Side-chain substitutions in a minibinder against a Pseudovibrio regulator

A tyrosine projecting from a helix marked the binding site on the target, a putative HTH-type transcriptional regulator from Pseudovibrio, and an 81-residue minibinder gathered several side chains around it. All structures and outcomes described here were predicted by computation, and none was measured experimentally.

Target sequence: MKSEIEINFQKRLQELISETGKDPFVWAKDAGIPGATFNRMWNEAKIPKYDHLIRISEFSGASLDWLLTGKELPSLGGVSSSSSGGFTIIPRVDIRLAAGSGAFNGDSIERVEDIPFTKEFLGGKLGRSSSDGLIILTAGGDSMDPLIADGDLVMVDKKRNALQDGVYAFVYGGLARVKRLRPTIQGDVELISQNPEYKDELLNRADLEDFHIIGKVVWCGHRFS

Starting binder: DNYEIDATKDKDGNYTVTIEDGDIIHTYFLGKLDDSLSDDEKRLAAKLVGVILAVKIQKQNGIYDEELADRKWDKFYSVIQ

Predicted starting complex, target first:
């Protein structure tokens, strides 16, 4: 006996494919889904593993949120107006740098809006009693390399600026960036990327003259699937 | 390379997925889900979305662990069946 989740997935899949006018198994072949896997989805309402779901979404344009949950349009972003314990404010900022390789300092940070978080979330999930030292950046463009999708929010702890293996916001070559960093025994810094459009880079001591840590990434708020 | 996935509902009935991935907490707002599902079913479906998001995040970070992702997926899916 199949769960309601599985039955609803099957119905949404059938709706998605019927709108194309294609034979379902031809559709599956075009999407690159193995015939046995698709047969279980189509005839047995089995939800396939995440790799096949990602492929279906990429091929069809259908939202994985909708396919799996039947999600409606959101009414509000991720903060409840009636949380217990009240709210704290974390500034969303832009990083403004002088022309060339100007020094990064407090004047480089321009507050552009305030983002409320419940104190319950701050204490419970982030392990913090206050928002001191926390700022939010918006991911985007080349300068916010693709750990995080364009438009996502990234919370950075400026008090966590000692470099270890981890994800950091930093300024390099006059640009603010977010990447996973790994210090080497030689004192160099590796910039880690898995996006094939971006190569891993090594910053040697000369490169580090233009390198300034903003802080460690501690939270990401995703806005798009 | 371990992560934890949770799904919570606020007082207005909106669901959010939370992923604790090392030092970083990721949140993803889903909103209102299929009202034919119970709250437990909604949480399980949201957790499946959470696995997919965690896979995308870890692939972008170069630390993707397929065995971990399979275990998390199978764990949640076994409850659904």
């Amino acid at each position: 006996m199949k769960s309601e989740i599985e039955i609803n997935f099957q119905k949404r899949l059938q709706e998605l494919i019927s709108e194309t006018g294609k034979d379902p198994f031809v559709w599956a072949k075009d999407a690159g889904i193995p015939g046995a896997t698709f047969n279980r989805m189509w005839n047995e309402a089995k939800i396939p593993k995440y790799d096949h779901l990602i492929r279906i979404s990429e091929f069809s344009g259908a939202s994985l949120d909708w396919l799996l949950t039947g999600k409606e349009l959101p009414s509000l972003g991720g903060v409840s107006s009636s949380s217990s314990g009240g709210f704290t404010i974390i500034p969303r900022v832009d990083i403004r740098l002088a022309a060339g390789s100007g020094a990064f300092n407090g004047d480089s940070i321009e507050r552009v809006e305030d983002i409320p978080f419940t104190k319950e979330f701050l204490g419970g999930k982030l392990g913090r009693s206050s928002s001191d030292g926390l700022i939010i950046l918006t991911a985007g463009g080349d300068s916010m390399d693709p750990l995080i999708a364009d438009g996502d929010l990234v919370m950075v702890d400026k008090k966590r600026n000692a470099l270890q293996d981890g994800v950091y916001a930093f300024v390099y070559g006059g640009l603010a960036r977010v990447k996973r960093l790994r210090p080497t025994i030689q004192g160099d810094v590796e910039l880690i990327s898995q996006n094939p459009e971006y190569k891993d880079e090594l910053l040697n001591r000369a490169d580090l003259e233009d390198f300034h840590i903003i802080g460690k990434v501690v939270w990401c708020g995703h806005r798009f699937s | 390379d371990n992560y934890e996935i949770d799904a919570t509902k606020d007082k207005d009935g909106n669901y959010t997925v939370t992923i604790e991935d090392g030092d970083i907490i990721h949140t993803y707002f889903l909103g209102k889900l299929d009202d034919s599902l119970s709250d437990d079913e909604k949480r399980l479906a949201a957790k499946l979305v959470g696995v997919i998001l965690a896979v995308k995040i870890q692939k972008q970070n170069g630390i993707y662990d397929e065995e971990l992702a399979d275990r998390k997926w199978d764990k949640f899916y076994s409850v659904i069946q």

Initially, the binder's two helices surrounded this tyrosine, Y50, and extended to target I5 and E6, while its third strand paired with target residues V218 to H222. Each step made one substitution in the parent, meaning the best design up to that point.

The first step, F29→M, replaced a third-strand phenylalanine that only grazed target K71. It was predicted to be harmless but brought no gain, so the parent stayed. Methionine brushed target K71 and G78, suggesting that neither side chain contributed much in this pose.

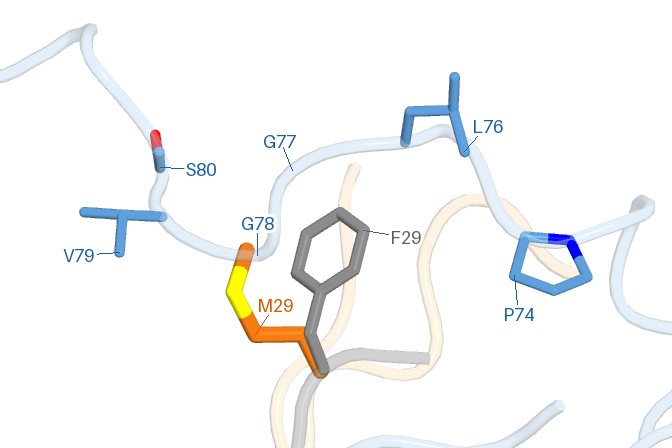
F29→M near target P74, L76 and G78, with the old side chain gray, the new one orange and target residues blue. These views use one predicted model apiece and draw its polar contacts as dashes; the text goes by what most predictions agree on, which may be fewer bonds.

Q60→V altered a first-helix glutamine that lay against target P146 and L147. The modelled interface deteriorated, and the substitution was dropped. Valine reached P146 alone; its shorter length or the poor fit of β-branched residues in helices may have been responsible.

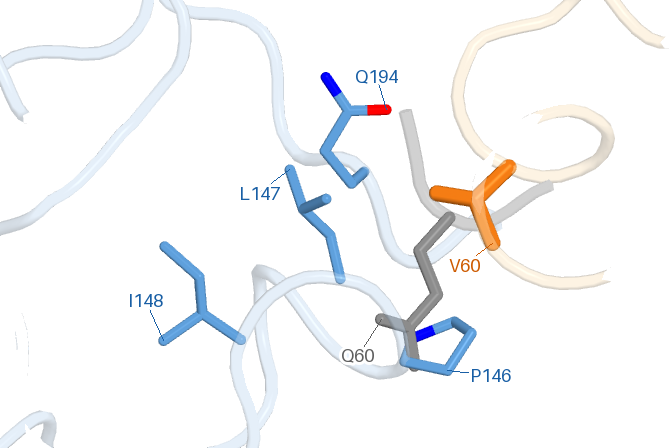
Q60→V with target P146, L147, I148 and Q194.

In the loop before the binder's first helix, L37→I exchanged a leucine touching target E4 and I5 for its isomer. The modelled interface held level, and the parent was retained. Isoleucine kept E4 but lost I5, perhaps tolerably because other binder residues also covered I5.

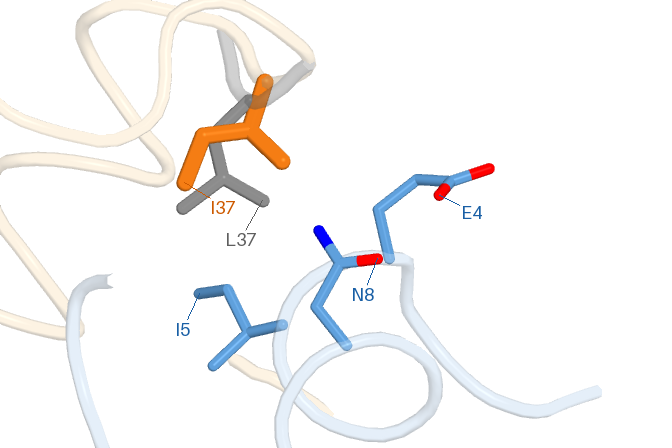
L37→I beside target E4, I5 and N8.

L44→K put a charge on the first helix, where leucine had only skimmed target I5. The substitution was predicted to be helpful and was carried forward. Lysine touched I5 just as lightly, so the contacts did not explain the gain, although a charged residue may better suit a partly exposed position.

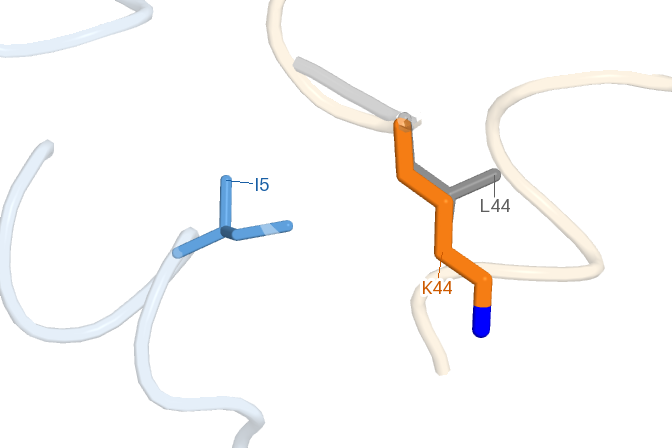
L44→K next to target I5.

The next step, V55→A, shortened a first-helix valine resting on target Y50. The modelled interface deteriorated sharply, and valine stayed. Alanine still touched Y50, but binder W73 no longer did, which suggested that the valine's bulk helped organize the packing around the tyrosine.

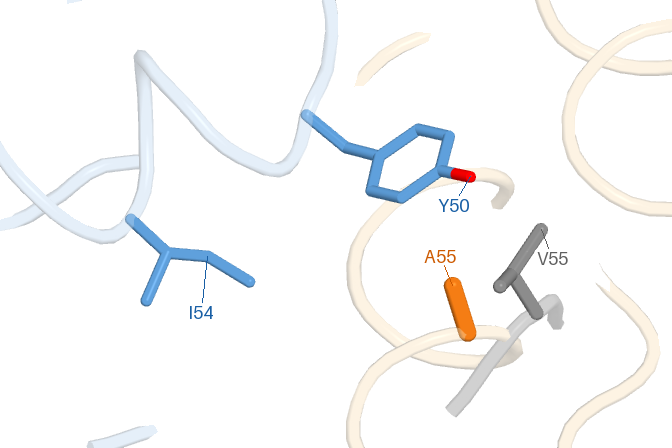
V55→A with target Y50 and I54.

V49→N introduced an amide where a first-helix valine met target D65 and L68. Predicted to be very harmful, it was discarded. Asparagine kept the L68 contact and hydrogen-bonded to D65, but the binder shifted. The new bond probably could not repay the cost of burying a small polar group beside leucine.

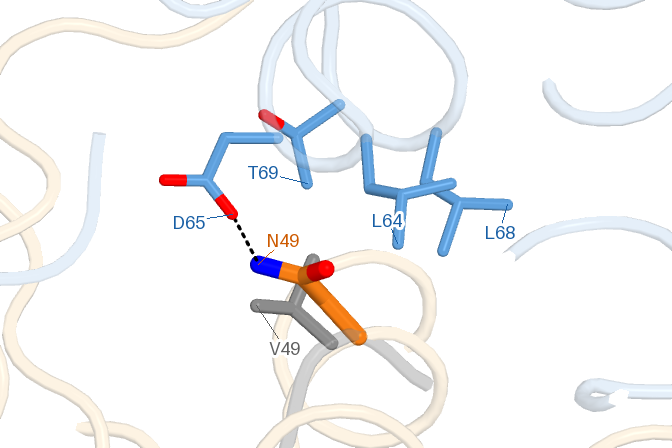
V49→N among target L64, D65, L68 and T69.

Near the end of the second helix, I80→T replaced an isoleucine seated against target I5 and E6. A large deterioration of the modelled interface ruled it out. Threonine made no lasting contact and the pose moved, as might follow from losing a hydrophobic anchor.

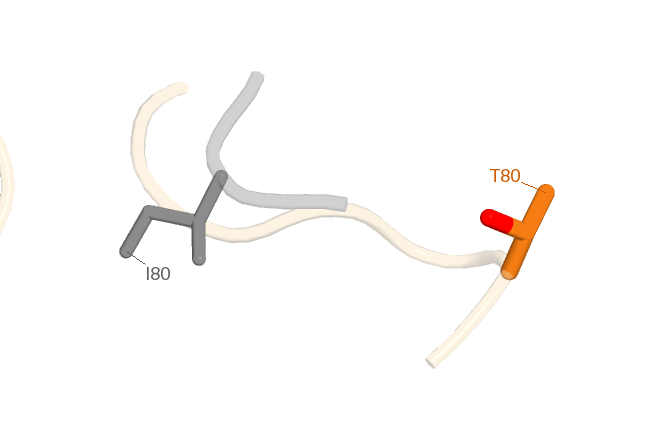
I80→T, with the old binder superimposed on the new pose and no target residue near enough to draw.

K59→L changed a first-helix lysine that had no consistent partner on the target. The prediction was essentially unchanged, and lysine was kept. Leucine grazed target Q194 and binder Y28 gained a contact with target H222, apparently too little to matter.

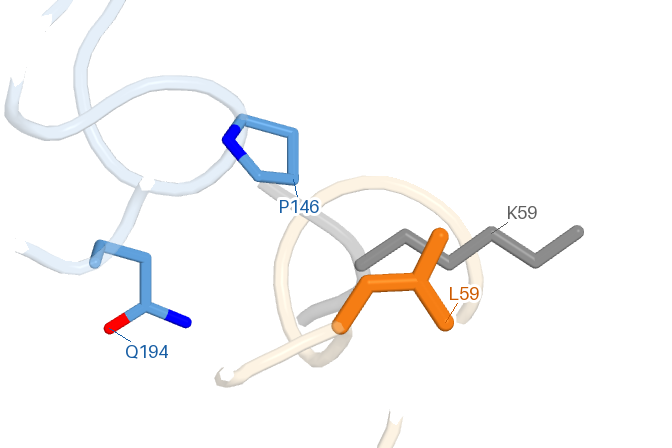
K59→L near target P146 and Q194.

K32→I concerned a loop lysine that lay against target E72 and shared a backbone hydrogen bond with it. This was predicted to be harmless, though it did not displace the parent. Both interactions survived a shift in pose, so they probably depended little on the lysine's charge.

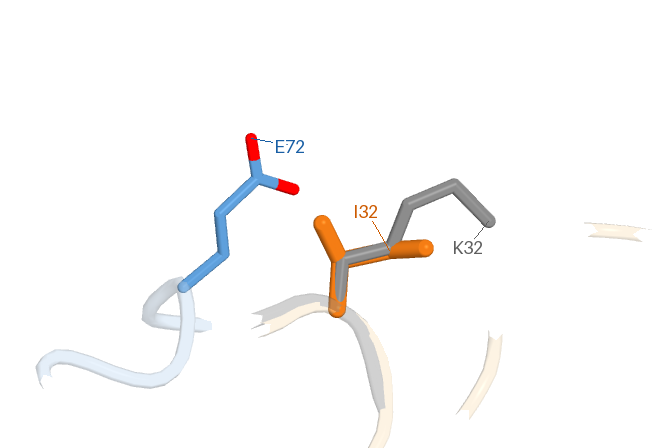
K32→I beside target E72, with the old binder overlaid on the new pose.

With A45→E, glutamate took the place of a first-helix alanine nestled against target I5 and T69. The modelled interface deteriorated severely, and the variant was set aside. No reliable pose emerged, leaving the new contacts uncertain, but the space plausibly could not hold a long, charged side chain.

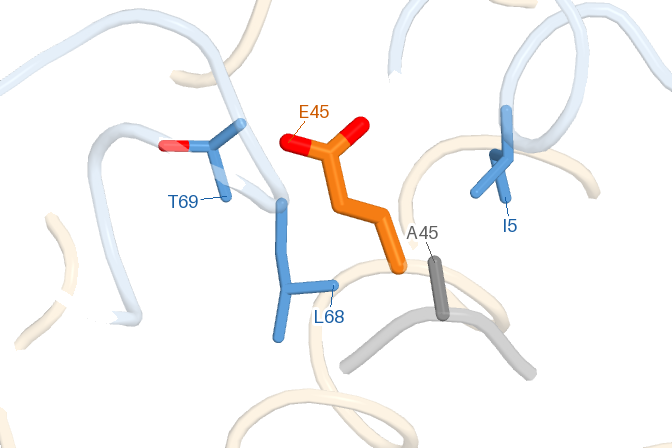
A45→E with target I5, L68 and T69.

On the second strand, D21→H replaced an aspartate with no persistent target contact. The modelled interface improved, and this design became the parent. Histidine likewise found no steady partner, but the binder moved, losing salt bridges from its D6 and D23 to target K125 and K216, respectively, and the contact of its I24 with target V167. These losses offered no clear explanation for the benefit.

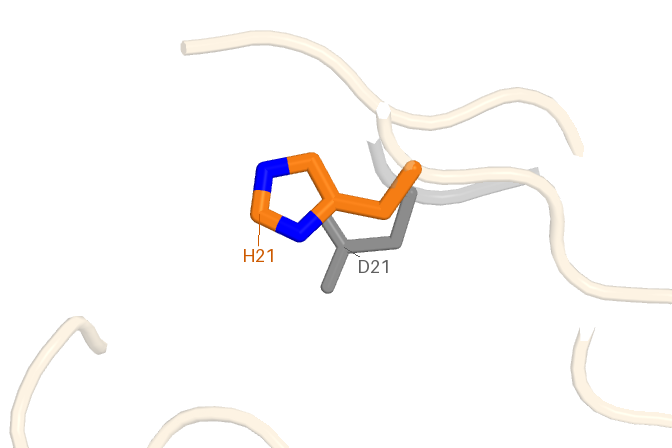
D21→H, with the old binder overlaid on the new pose and no target residue within drawing range.

I25→L altered a third-strand isoleucine that had touched the target at the start but no longer did so steadily in the current parent. It was predicted to be strongly harmful and was not kept. In a shifted pose, leucine met target K125 and L126 and formed backbone hydrogen bonds with target V218 and C220, while binder D23 and I24 regained their partners. Restoring this strand pairing may have compromised the fit elsewhere, though the contacts alone did not account for the result.

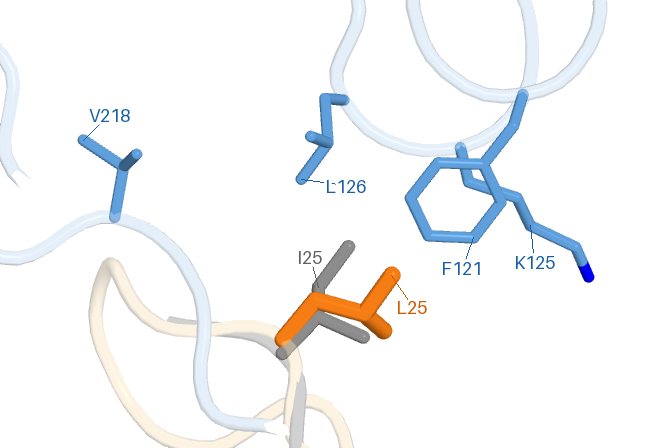
I25→L with target F121, K125, L126 and V218, the old binder superimposed on the new pose.

V49→Y returned to the valine lying against target D65 and L68. The modelled interface improved, and tyrosine passed into the parent. It kept both contacts and reached target L64, while binder L48 gained target I47 and binder Y28 and L30 let go of D65. Taken with the asparagine result, this suggested that the position rewarded nonpolar surface and had room for a ring.

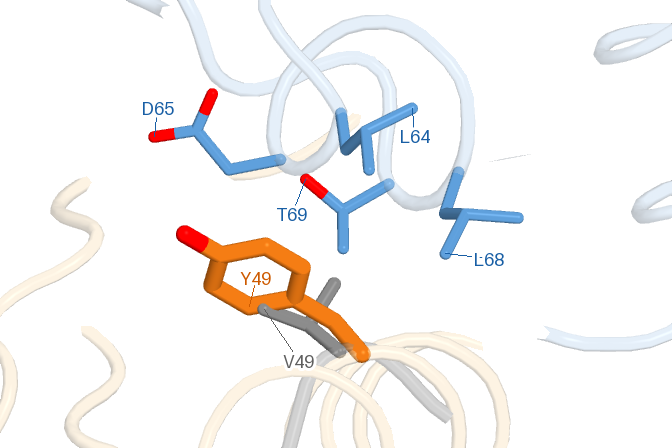
V49→Y among target L64, D65, L68 and T69, with the old binder overlaid on the new pose.

Y77→F removed the hydroxyl from a second-helix tyrosine that touched target E6 and I47, hydrogen-bonding to the former and to the backbone of the latter. The change was predicted to be highly harmful, so tyrosine remained. Phenylalanine retained only the packing against I47, and binder W73 and I80 lost contact with target I47 and I5, respectively. The hydroxyl probably held this helix in register.

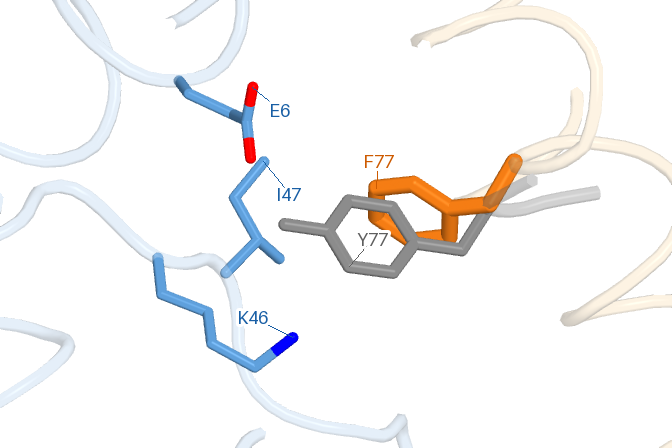
Y77→F with target E6, K46 and I47.

E41→R reversed the charge of a first-helix glutamate that leaned on target I5. The modelled interface deteriorated, leaving the parent in place. Arginine still touched I5, but binder L48 lost target I47. The cause was unclear, although glutamate generally suits the beginning of a helix better than arginine does.

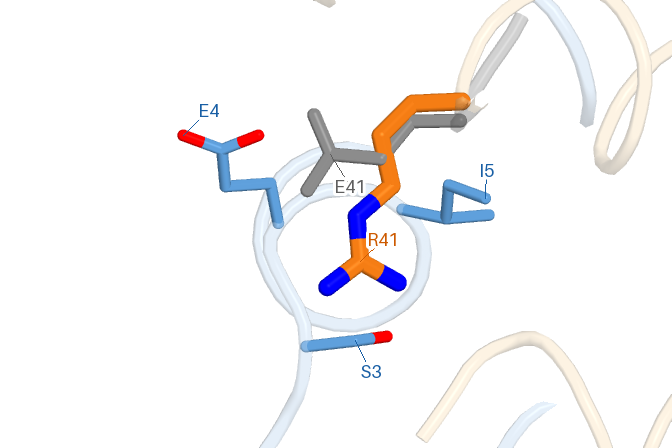
E41→R beside target S3, E4 and I5.

A46→E enlarged a first-helix alanine in faint contact with target T69. It was predicted to be very harmful and was rejected. The binder adopted a different pose, with glutamate just brushing target L64. Since alanine had offered so little direct contact, crowding or burial of the new charge seemed the likelier cause.

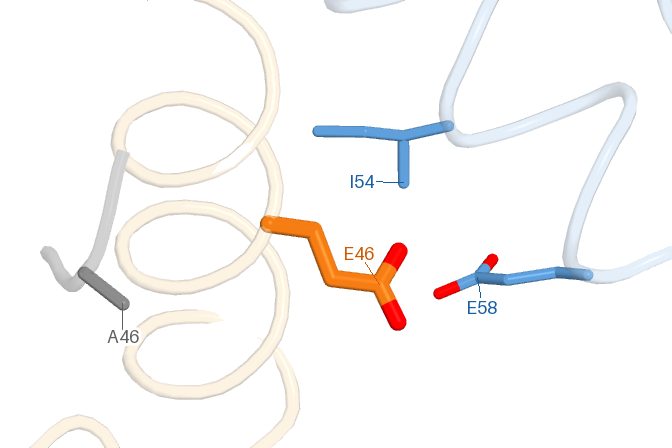
A46→E near target I54 and E58, with the old binder superimposed on the new pose.

The best design overall combined L44→K, D21→H and V49→Y. Its interface was modelled with confidence and had improved greatly over the starting one.

Final binder: DNYEIDATKDKDGNYTVTIEHGDIIHTYFLGKLDDSLSDDEKRKAAKLYGVILAVKIQKQNGIYDEELADRKWDKFYSVIQ

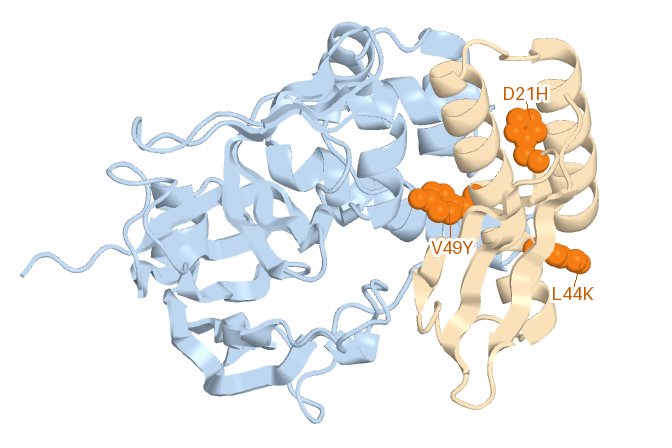
The final complex, with the target pale blue, the binder pale orange and the substituted side chains as orange spheres.

The predictions favored a binder that enclosed target Y50 with I52, V55, A69 and W73 and hydrogen-bonded to it through Y64, D70 and the backbone of E66. They also favored tyrosine at binder position 49 against target L64 and L68, tyrosine at 77 to bridge target E6 and the I47 backbone, and a hydrophobic residue at 80 against target I5. Binder D34, never varied, tied a loop to target N8 and R12. Away from the main contacts, lysine at binder position 44 and histidine at 21 were preferred, while 29, 32, 37 and 59 tolerated the alternatives tried. The binder changes to avoid, by these predictions, were glutamate in place of the small alanines at 45 and 46, small polar residues at 49 or 80, shorter side chains at 55 or 60, loss of the hydroxyl at 77, arginine at 41 and leucine at 25.